The nanobody covers a surface of antibiotic biosynthesis monooxygenase, from Actinomycetes, that takes in the end of a helix, the loop and strand following it, and both ends of the chain. Nonpolar side chains lie here among exposed backbone groups and several charged residues. All structures and outcomes are computed: a predicted interface score ranks each variant, with no assay involved.

Target sequence: MPVNVEHALLTVADGQSEKFEEAFKAAQEVIVKADGCLFVDLLRQTGSRTSYLLIVAWASHSAATEGFRSSEFFAQWNELLTPYYSTTPDHIYFDLLSHFPPDA

Starting nanobody sequence: QVQLQESGGGLVQPGGSLRLSCAASGFTLSTRDSRWYRQAPGEEREFVAFINSSSSSTNYADSVKGRFTISRDNGKNTLYLQMNSLKPEDTAVYFCVAWRRFSQPSWGQGTQVTVSS

Structure prediction before any mutation:
């Protein structure tokens, strides 16, 4: 099965970005415990104070949409992060087709 | 060939200690994130511990926090799980897992830990 990559565009309420980024440090340590989670990255849009891209890689799509979503880690993740969102994020999933250069 | 091999399991009394080893061959653990999982008969696989590739981040299941320690020796290409204050509920087959960011995880075959009075 191909690695599955989750993207979510996150918009954080004005004035909450520093608190959100601190909360994310705790949240990343939660999601890494989820079965099938391979990595998690948080990117801030260049030049923005409030726009972020969440990238999570999963061993399978179902690890994300079924395994994680039904786990205690999902509840903990949401408790840490959702207070900061100004809009509900859309989550989009991709099958990895190519990764270059190859991992050493 | 890429392989992970667990060792160090066995029978131990409650309150005892064991150290599990997971030796990697065919790839380098220092470039991988790693986990220990466990599975008791008739139960789903349970997360135990995580260590990232740089050893800057570790995480533990609540049921083992303060009792178990994950570590890695890059010189020996080996992952460890130090298990202290063992309880009967820790009885399981323990598996190590390692992966790169965009690669499927590699799994060991498992080592049995039995905690029995």
């Amino acid at each position: 099965m191909p690695v599955n990559v989750e993207h979510a565009l996150l918009t954080v309420a004005d004035g909450q970005s520093e608190k959100f980024e601190e909360a994310f440090k705790a949240a990343q340590e939660v999601i890494v415990k989820a079965d099938g989670c391979l990595f998690v990255d948080l990117l801030r849009q260049t030049g923005s104070r409030t726009s972020y891209l969440l990238i999570v890689a999963w061993a399978s799509h179902s690890a994300a949409t079924e395994g994680f979503r039904s786990s205690e880690f999902f509840a903990q993740w949401n408790e840490l992060l959702t207070p900061y969102y100004s809009t509900t994020p859309d989550h989009i999933y991709f099958d990895l087709l190519s990764h270059f250069p190859p991992d050493a | 060939q890429v392989q992970l091999q667990e060792s160090g399991g066995g029978l131990v009394q409650p309150g005892g200690s064991l150290r599990l080893s997971c030796a990697a061959s065919g790839f380098t653990l220092s470039t991988r994130d790693s986990r220990w999982y466990r599975q008791a008969p008739g139960e789903e696989r349970e997360f135990v511990a995580f260590i990232n590739s740089s050893s800057s981040s570790t995480n533990y299941a609540d049921s083992v926090k303060g009792r178990f320690t994950i570590s890695r020796d890059n010189g020996k290409n080996t992952l460890y799980l130090q298990m202290n204050s063992l309880k009967p509920e820790d009885t399981a087959v323990y598996f190590c897992v390692a992966w790169r960011r965009f690669s499927q995880p590699s799994w060991g075959q498992g080592t049995q830990v039995t905690v029995s009075s």

Numbering is sequential along each chain and follows no antibody scheme. Replacements are always in the binder, and each variant is compared with the parent sequence, the best design up to that point.

## Variant 1

D33->V + P105->T is inferior by the score, and the model cannot place it reliably. In the parent, CDR1 D33 only grazes target L38, whereas CDR3 P105 rests against target L38 and A59. Losing proline's rigid, nonpolar ring may be the cost, although the two replacements cannot be separated.

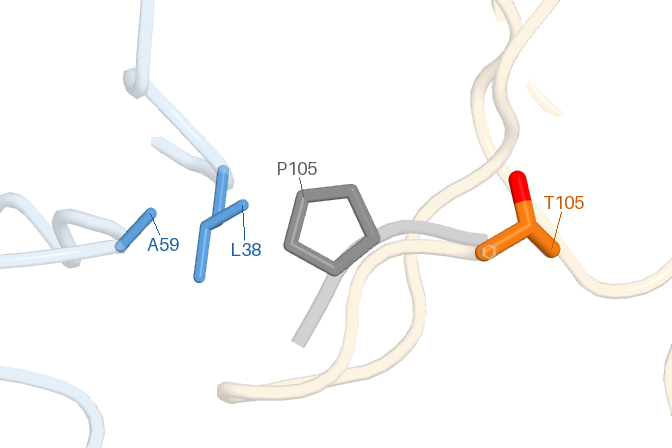
P105->T laid onto the parent pose, with the old side chain gray, the new one orange and target L38 and A59 blue. These views use one predicted model apiece and draw its polar contacts as dashes; some don't hold up in repeat predictions, and the text doesn't count them.

## Variant 2

W99->V + F102->Y, both in CDR3, is predicted to bind much more tightly and becomes the parent sequence. V99 still meets target L38 but lacks tryptophan's hydrogen bond to its backbone. Y102, like phenylalanine, lies against target F39, L96 and H99. Binder Y37 gains a hydrogen bond to the target K33 backbone, while binder R35 loses one to target A34. A smaller residue at 99 may let the interface settle differently, but neither replacement can be credited alone.

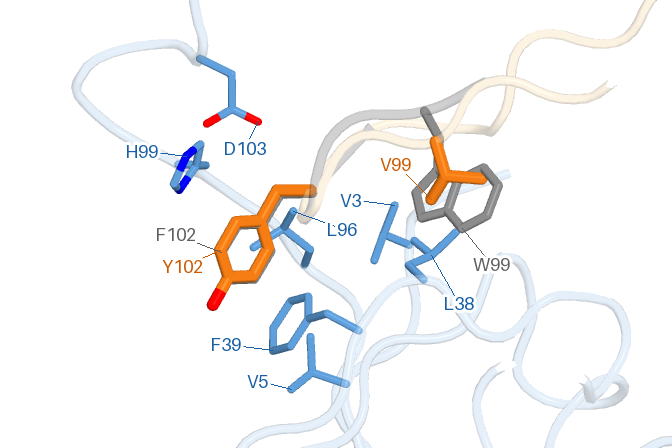
W99->V + F102->Y with target L38, F39, L96 and H99.

## Variant 3

With R101->I + P105->Y, computed binding goes down sharply and no dependable pose emerges. In the parent, CDR3 R101 lies on target F39 and forms a salt bridge with target D41, a charge pairing isoleucine cannot supply. Tyrosine may also be too bulky for the site of P105, beside target L38 and A59.

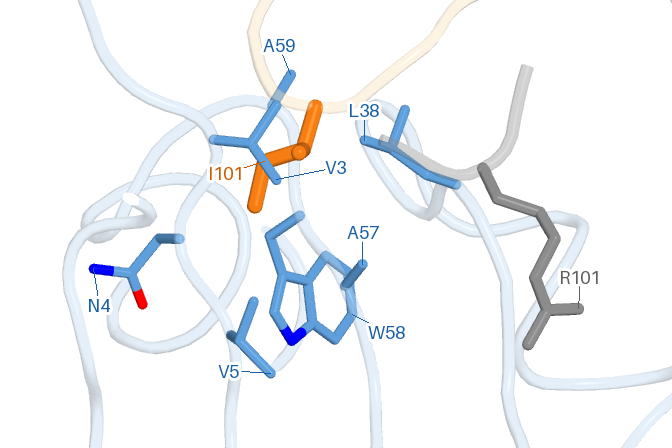
R101->I laid onto the parent pose, with target V3, V5, L38 and A57.

## Variant 4

R32->T + Y102->D underperforms heavily in silico, leaving the binding mode uncertain. CDR1 R32 merely brushes target A104 in the parent. The likelier cause is at 102, where a short, charged side chain replaces the ring that covers target F39, L96 and H99.

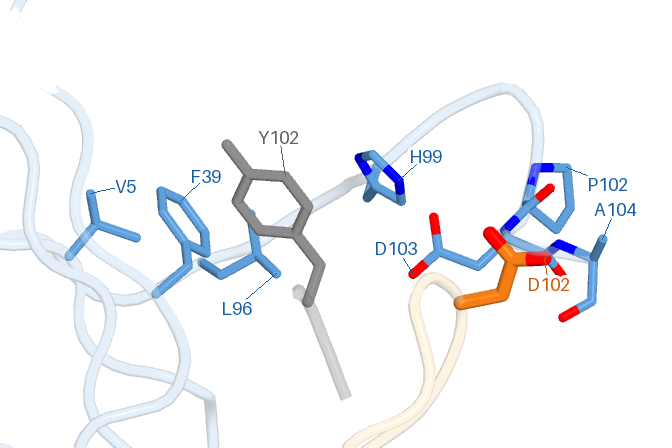
Y102->D laid onto the parent pose, with target F39, L96 and H99.

## Variant 5

Predicted affinity is far lower for R101->Y + Y102->I, which has no reliable pose. Tyrosine at 101 cannot form the salt bridge with target D41. Isoleucine at 102 is hydrophobic but may be too short to span target F39, L96 and H99.

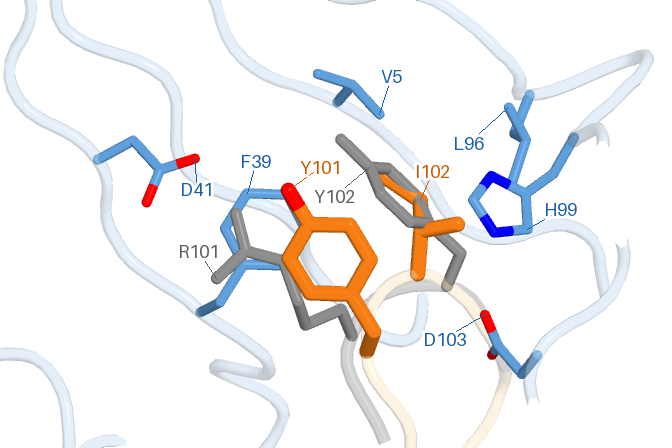
R101->Y + Y102->I with target F39, D41, L96 and H99.

## Variant 6

Y102->N + S103->G is greatly inferior by the score, and its placement is unresolved. CDR3 S103 has only marginal contact with target V3, L38 and D103 in the parent. Exchanging the well-packed ring of Y102 for a small polar amide is therefore the more plausible loss.

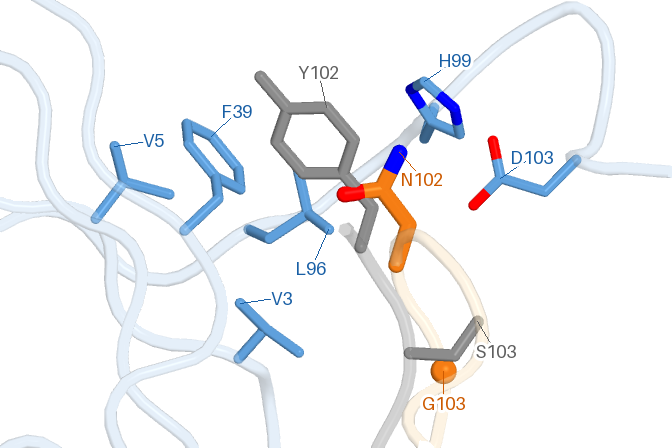
Y102->N + S103->G laid onto the parent pose, with target V3, F39, L96 and H99.

## Variant 7

N59->D, in CDR2, is predicted to bind more weakly. The parent's asparagine hydrogen-bonds to target E29 and K33. Aspartate forms a salt bridge with K33 but brings a negative charge close to E29, and repulsion probably outweighs the gain. Binder R100 also loses its hydrogen bond to the target A104 backbone, while the binder Y102 backbone gains one to target D103.

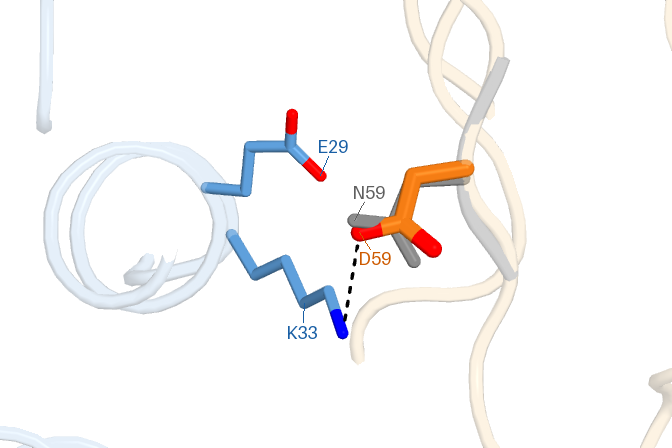
N59->D with target E29 and K33.

## Variant 8

Computed binding goes down steeply with R101->I + Y102->F, and the model finds no trustworthy pose. Phenylalanine at 102 fits against target F39, L96 and H99 in the starting design, so suspicion falls mainly on the loss of binder R101 and its salt bridge to target D41.

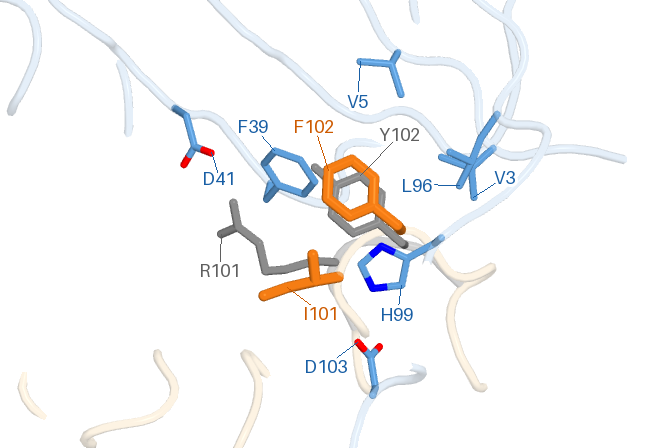
R101->I + Y102->F with target F39, D41, L96 and H99.

## Variant 9

R35->W + Q104->M underperforms in silico by a wide margin and cannot be docked with confidence. In the parent, CDR1 R35 hydrogen-bonds to the backbone of target V32 and C37, and CDR3 Q104 to that of target M1 and A59. Tryptophan and methionine are poorly equipped to reproduce these bonds, so either could be responsible.

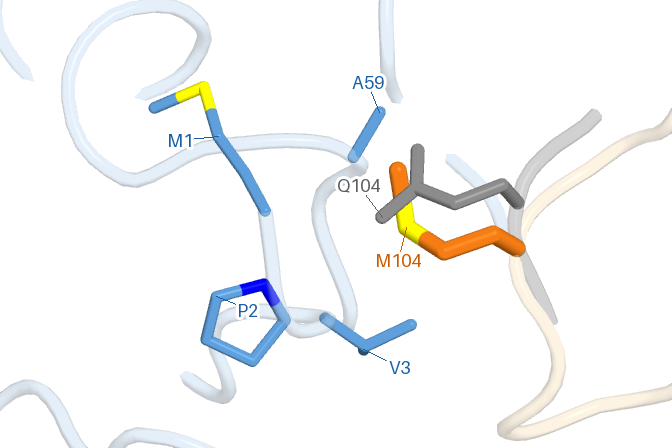
Q104->M with target M1, P2, V3 and A59.

## Variant 10

For F50->Y + R101->Y, predicted affinity is much lower. CDR2 Y50 keeps phenylalanine's contact with target V32, but Y101 leaves target F39 and D41 for target D103. Binder Y102 and S103 also gain hydrogen bonds to that aspartate, and Y102 reaches target V5. These additions apparently do not compensate for the arginine.

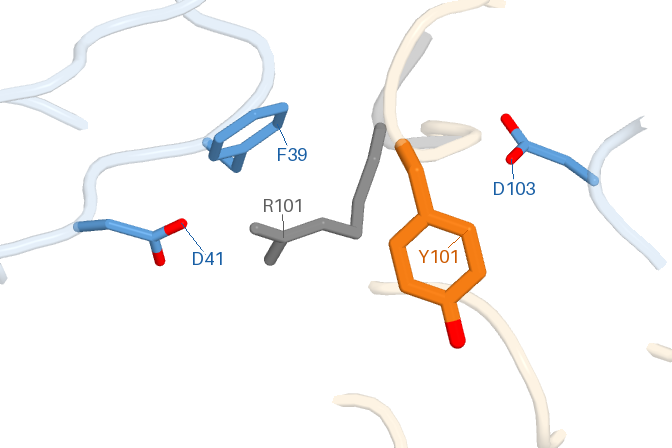
R101->Y with target F39, D41 and D103.

## Variant 11

S57->Y + V99->Q is about level by the score, so the parent sequence stands. In CDR2, Y57 lies against target E29 and hydrogen-bonds to it, where serine scarcely reaches. Q99 keeps the contact with target L38 and adds a hydrogen bond to its backbone. However, binder Y37 loses its bond to target K33, binder P105 leaves target A59, and binder K65 approaches the like-charged K33. Gains and losses may cancel.

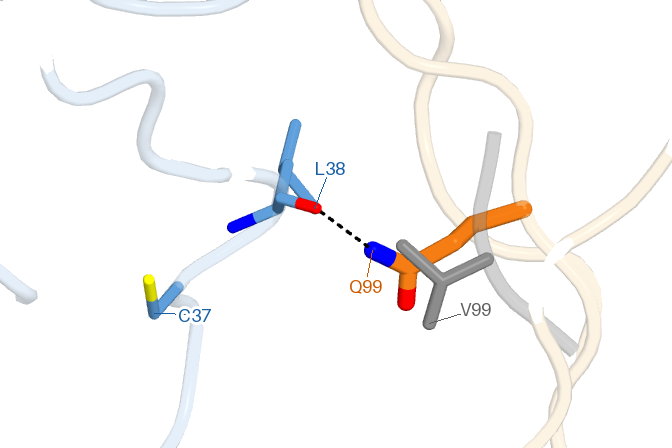
V99->Q with target C37 and L38.

## Variant 12

S57->Y + S103->G outperforms the parent in silico, and both replacements are carried forward. Y57 again rests on target E29, while G103 sheds serine's faint contact with target D103. Binder R100 loses its hydrogen bond to target A104, and binder Q104 its packing against target A59. The added tyrosine surface may help, as may glycine's backbone freedom, but neither is isolated.

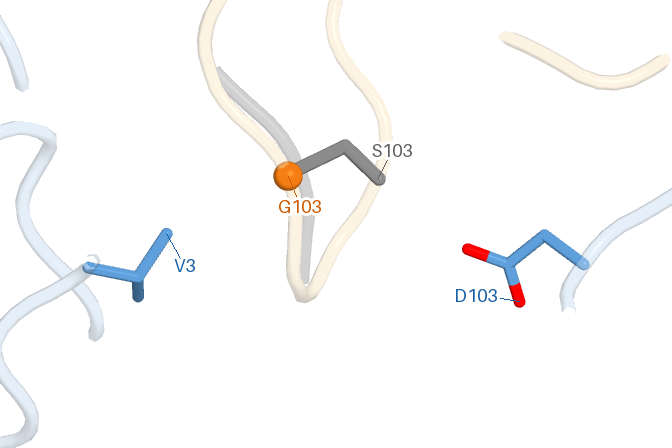
S103->G with target V3 and D103.

## Variant 13

N59->E + P105->W is predicted to bind far more weakly, with no settled pose. In this parent, binder N59 hydrogen-bonds to the target E29 backbone, and glutamate would again put a negative charge near that acidic residue. Tryptophan may also crowd target L38 and A59, where proline fits.

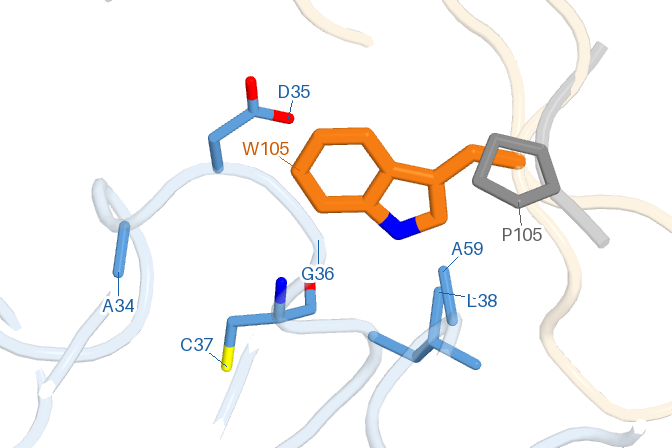
P105->W laid onto the parent pose, with target D35, C37, L38 and A59.

## Variant 14

With R35->S + R100->K, computed binding goes down a long way. Binder R35 hydrogen-bonds to the backbone of target V32, C37 and L38, whereas serine makes no lasting contact. In CDR3, K100 retains the positive charge but loses arginine's packing and salt bridge with target D103. Arginine's reach and broad hydrogen-bonding group may matter at both sites.

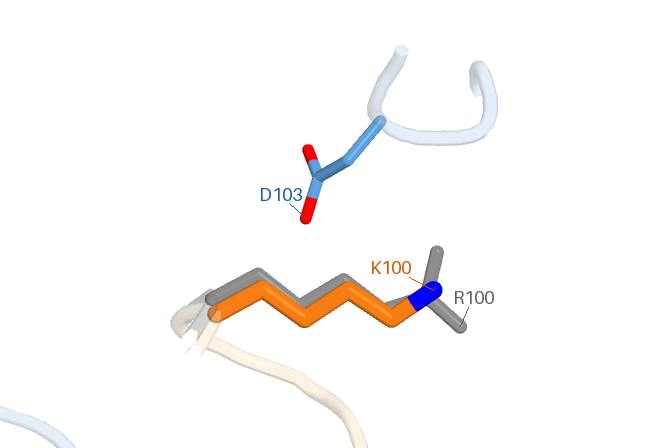
R100->K with target D103.

## Variant 15

D33->E + G103->R is inferior by the score. Binder E33, like aspartate, only skims target L38. Binder R103 trades glycine's light contact with target V3 and L38 for a salt bridge with target D103. These contacts do not explain the decline.

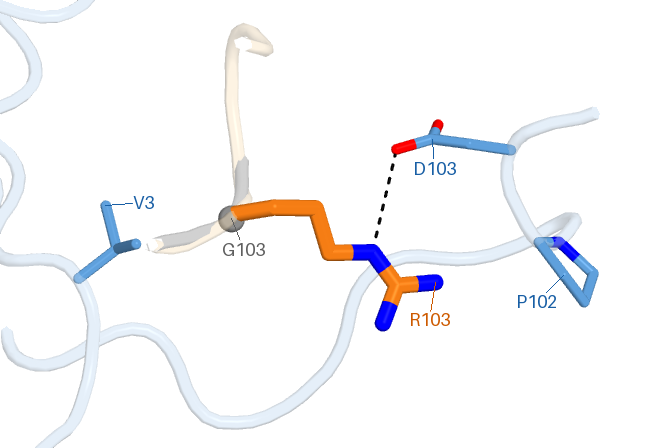
G103->R with target V3, P102 and D103.

## Variant 16

Predicted affinity is higher with F50->I, which enters the parent sequence. Isoleucine makes less contact with target V32 than phenylalanine does, yet binder Y57 and N59 both gain hydrogen bonds to target E29. Removing the ring may allow CDR2 to sit more favorably against the helix.

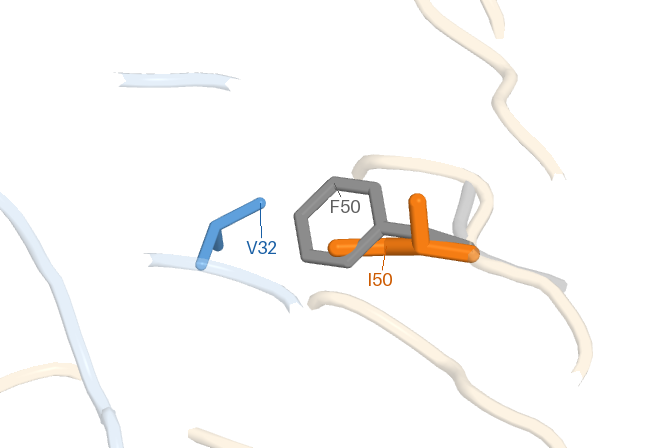
F50->I with target V32.

## Variant 17

Y102->F + Q104->L underperforms severely in silico. F102 preserves the contacts with target F39, L96 and H99. L104 lies against target A59 but forfeits glutamine's hydrogen bonds to the backbone of target M1 and A59. That is the more evident loss, although the missing tyrosine hydroxyl may contribute.

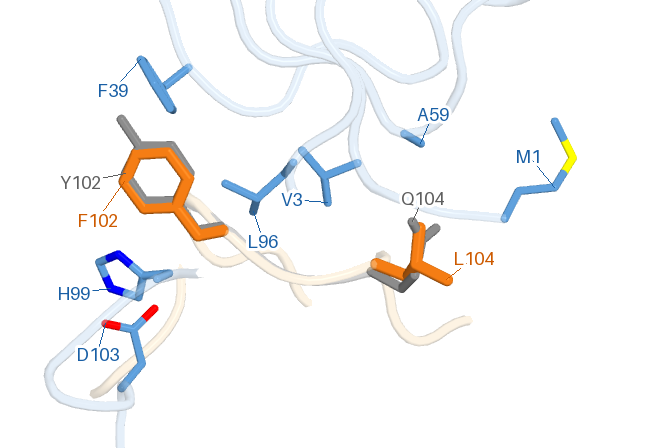
Y102->F + Q104->L with target M1, F39, A59, L96 and H99.

## Variant 18

Y102->T is predicted to bind more weakly. Threonine still meets target L96 and H99 and adds a hydrogen bond to target D103, but no longer reaches target F39. Binder Y37 also loses its bond to the target K33 backbone. This single replacement suggests that the ring's coverage is worth more than the new polar contact.

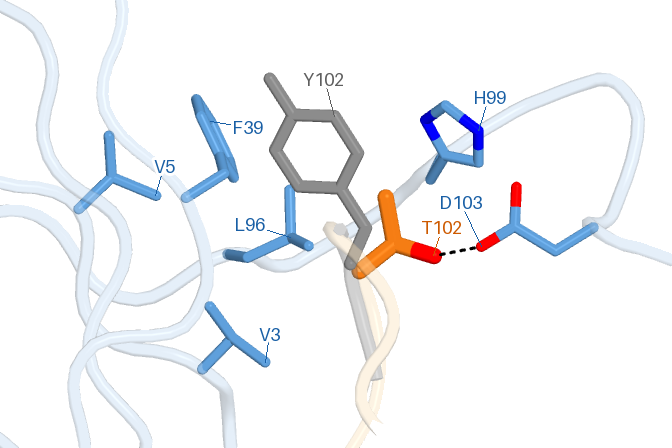
Y102->T with target F39, L96, H99 and D103.

## Final design and target preferences

The best design overall is variant 16, which carries F50->I + S57->Y + W99->V + F102->Y + S103->G. It is predicted to bind much more tightly than the starting design, with a confidently modelled interface.

Final nanobody sequence: QVQLQESGGGLVQPGGSLRLSCAASGFTLSTRDSRWYRQAPGEEREFVAIINSSSSYTNYADSVKGRFTISRDNGKNTLYLQMNSLKPEDTAVYFCVAVRRYGQPSWGQGTQVTVSS

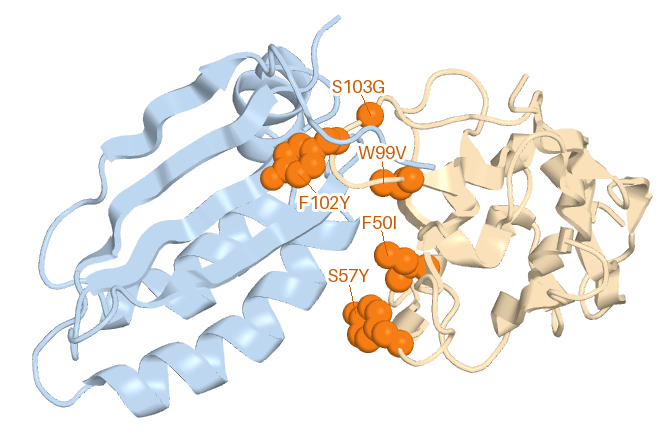
The final complex, with the target pale blue, the binder pale orange and side chains that differ from the start as orange spheres.

In CDR3, the predictions favor arginine at 101, against target F39 and D41, and an aromatic ring at 102, across target F39, L96 and H99. Compact V99 and P105 cover target L38, and R100 rests on target D103. Exposed target backbone appears to call for long hydrogen-bonding side chains: binder R35 for V32, C37 and L38, and binder Q104 for M1 and A59. Most of this evidence comes from paired replacements, so individual contributions remain inferred.

Along the target helix, the predictions favor isoleucine over phenylalanine at binder position 50, with binder Y57 and neutral N59 bonding to target E29. Framework Y37, R45 and F47, never varied, engage target K33 and D35.

The predictions argue against acidic residues at binder position 59, non-aromatic residues at 102, large rings at 105 and the removal of R35, R101 or Q104. An added salt bridge or hydrogen bond does not by itself ensure higher predicted affinity on this surface.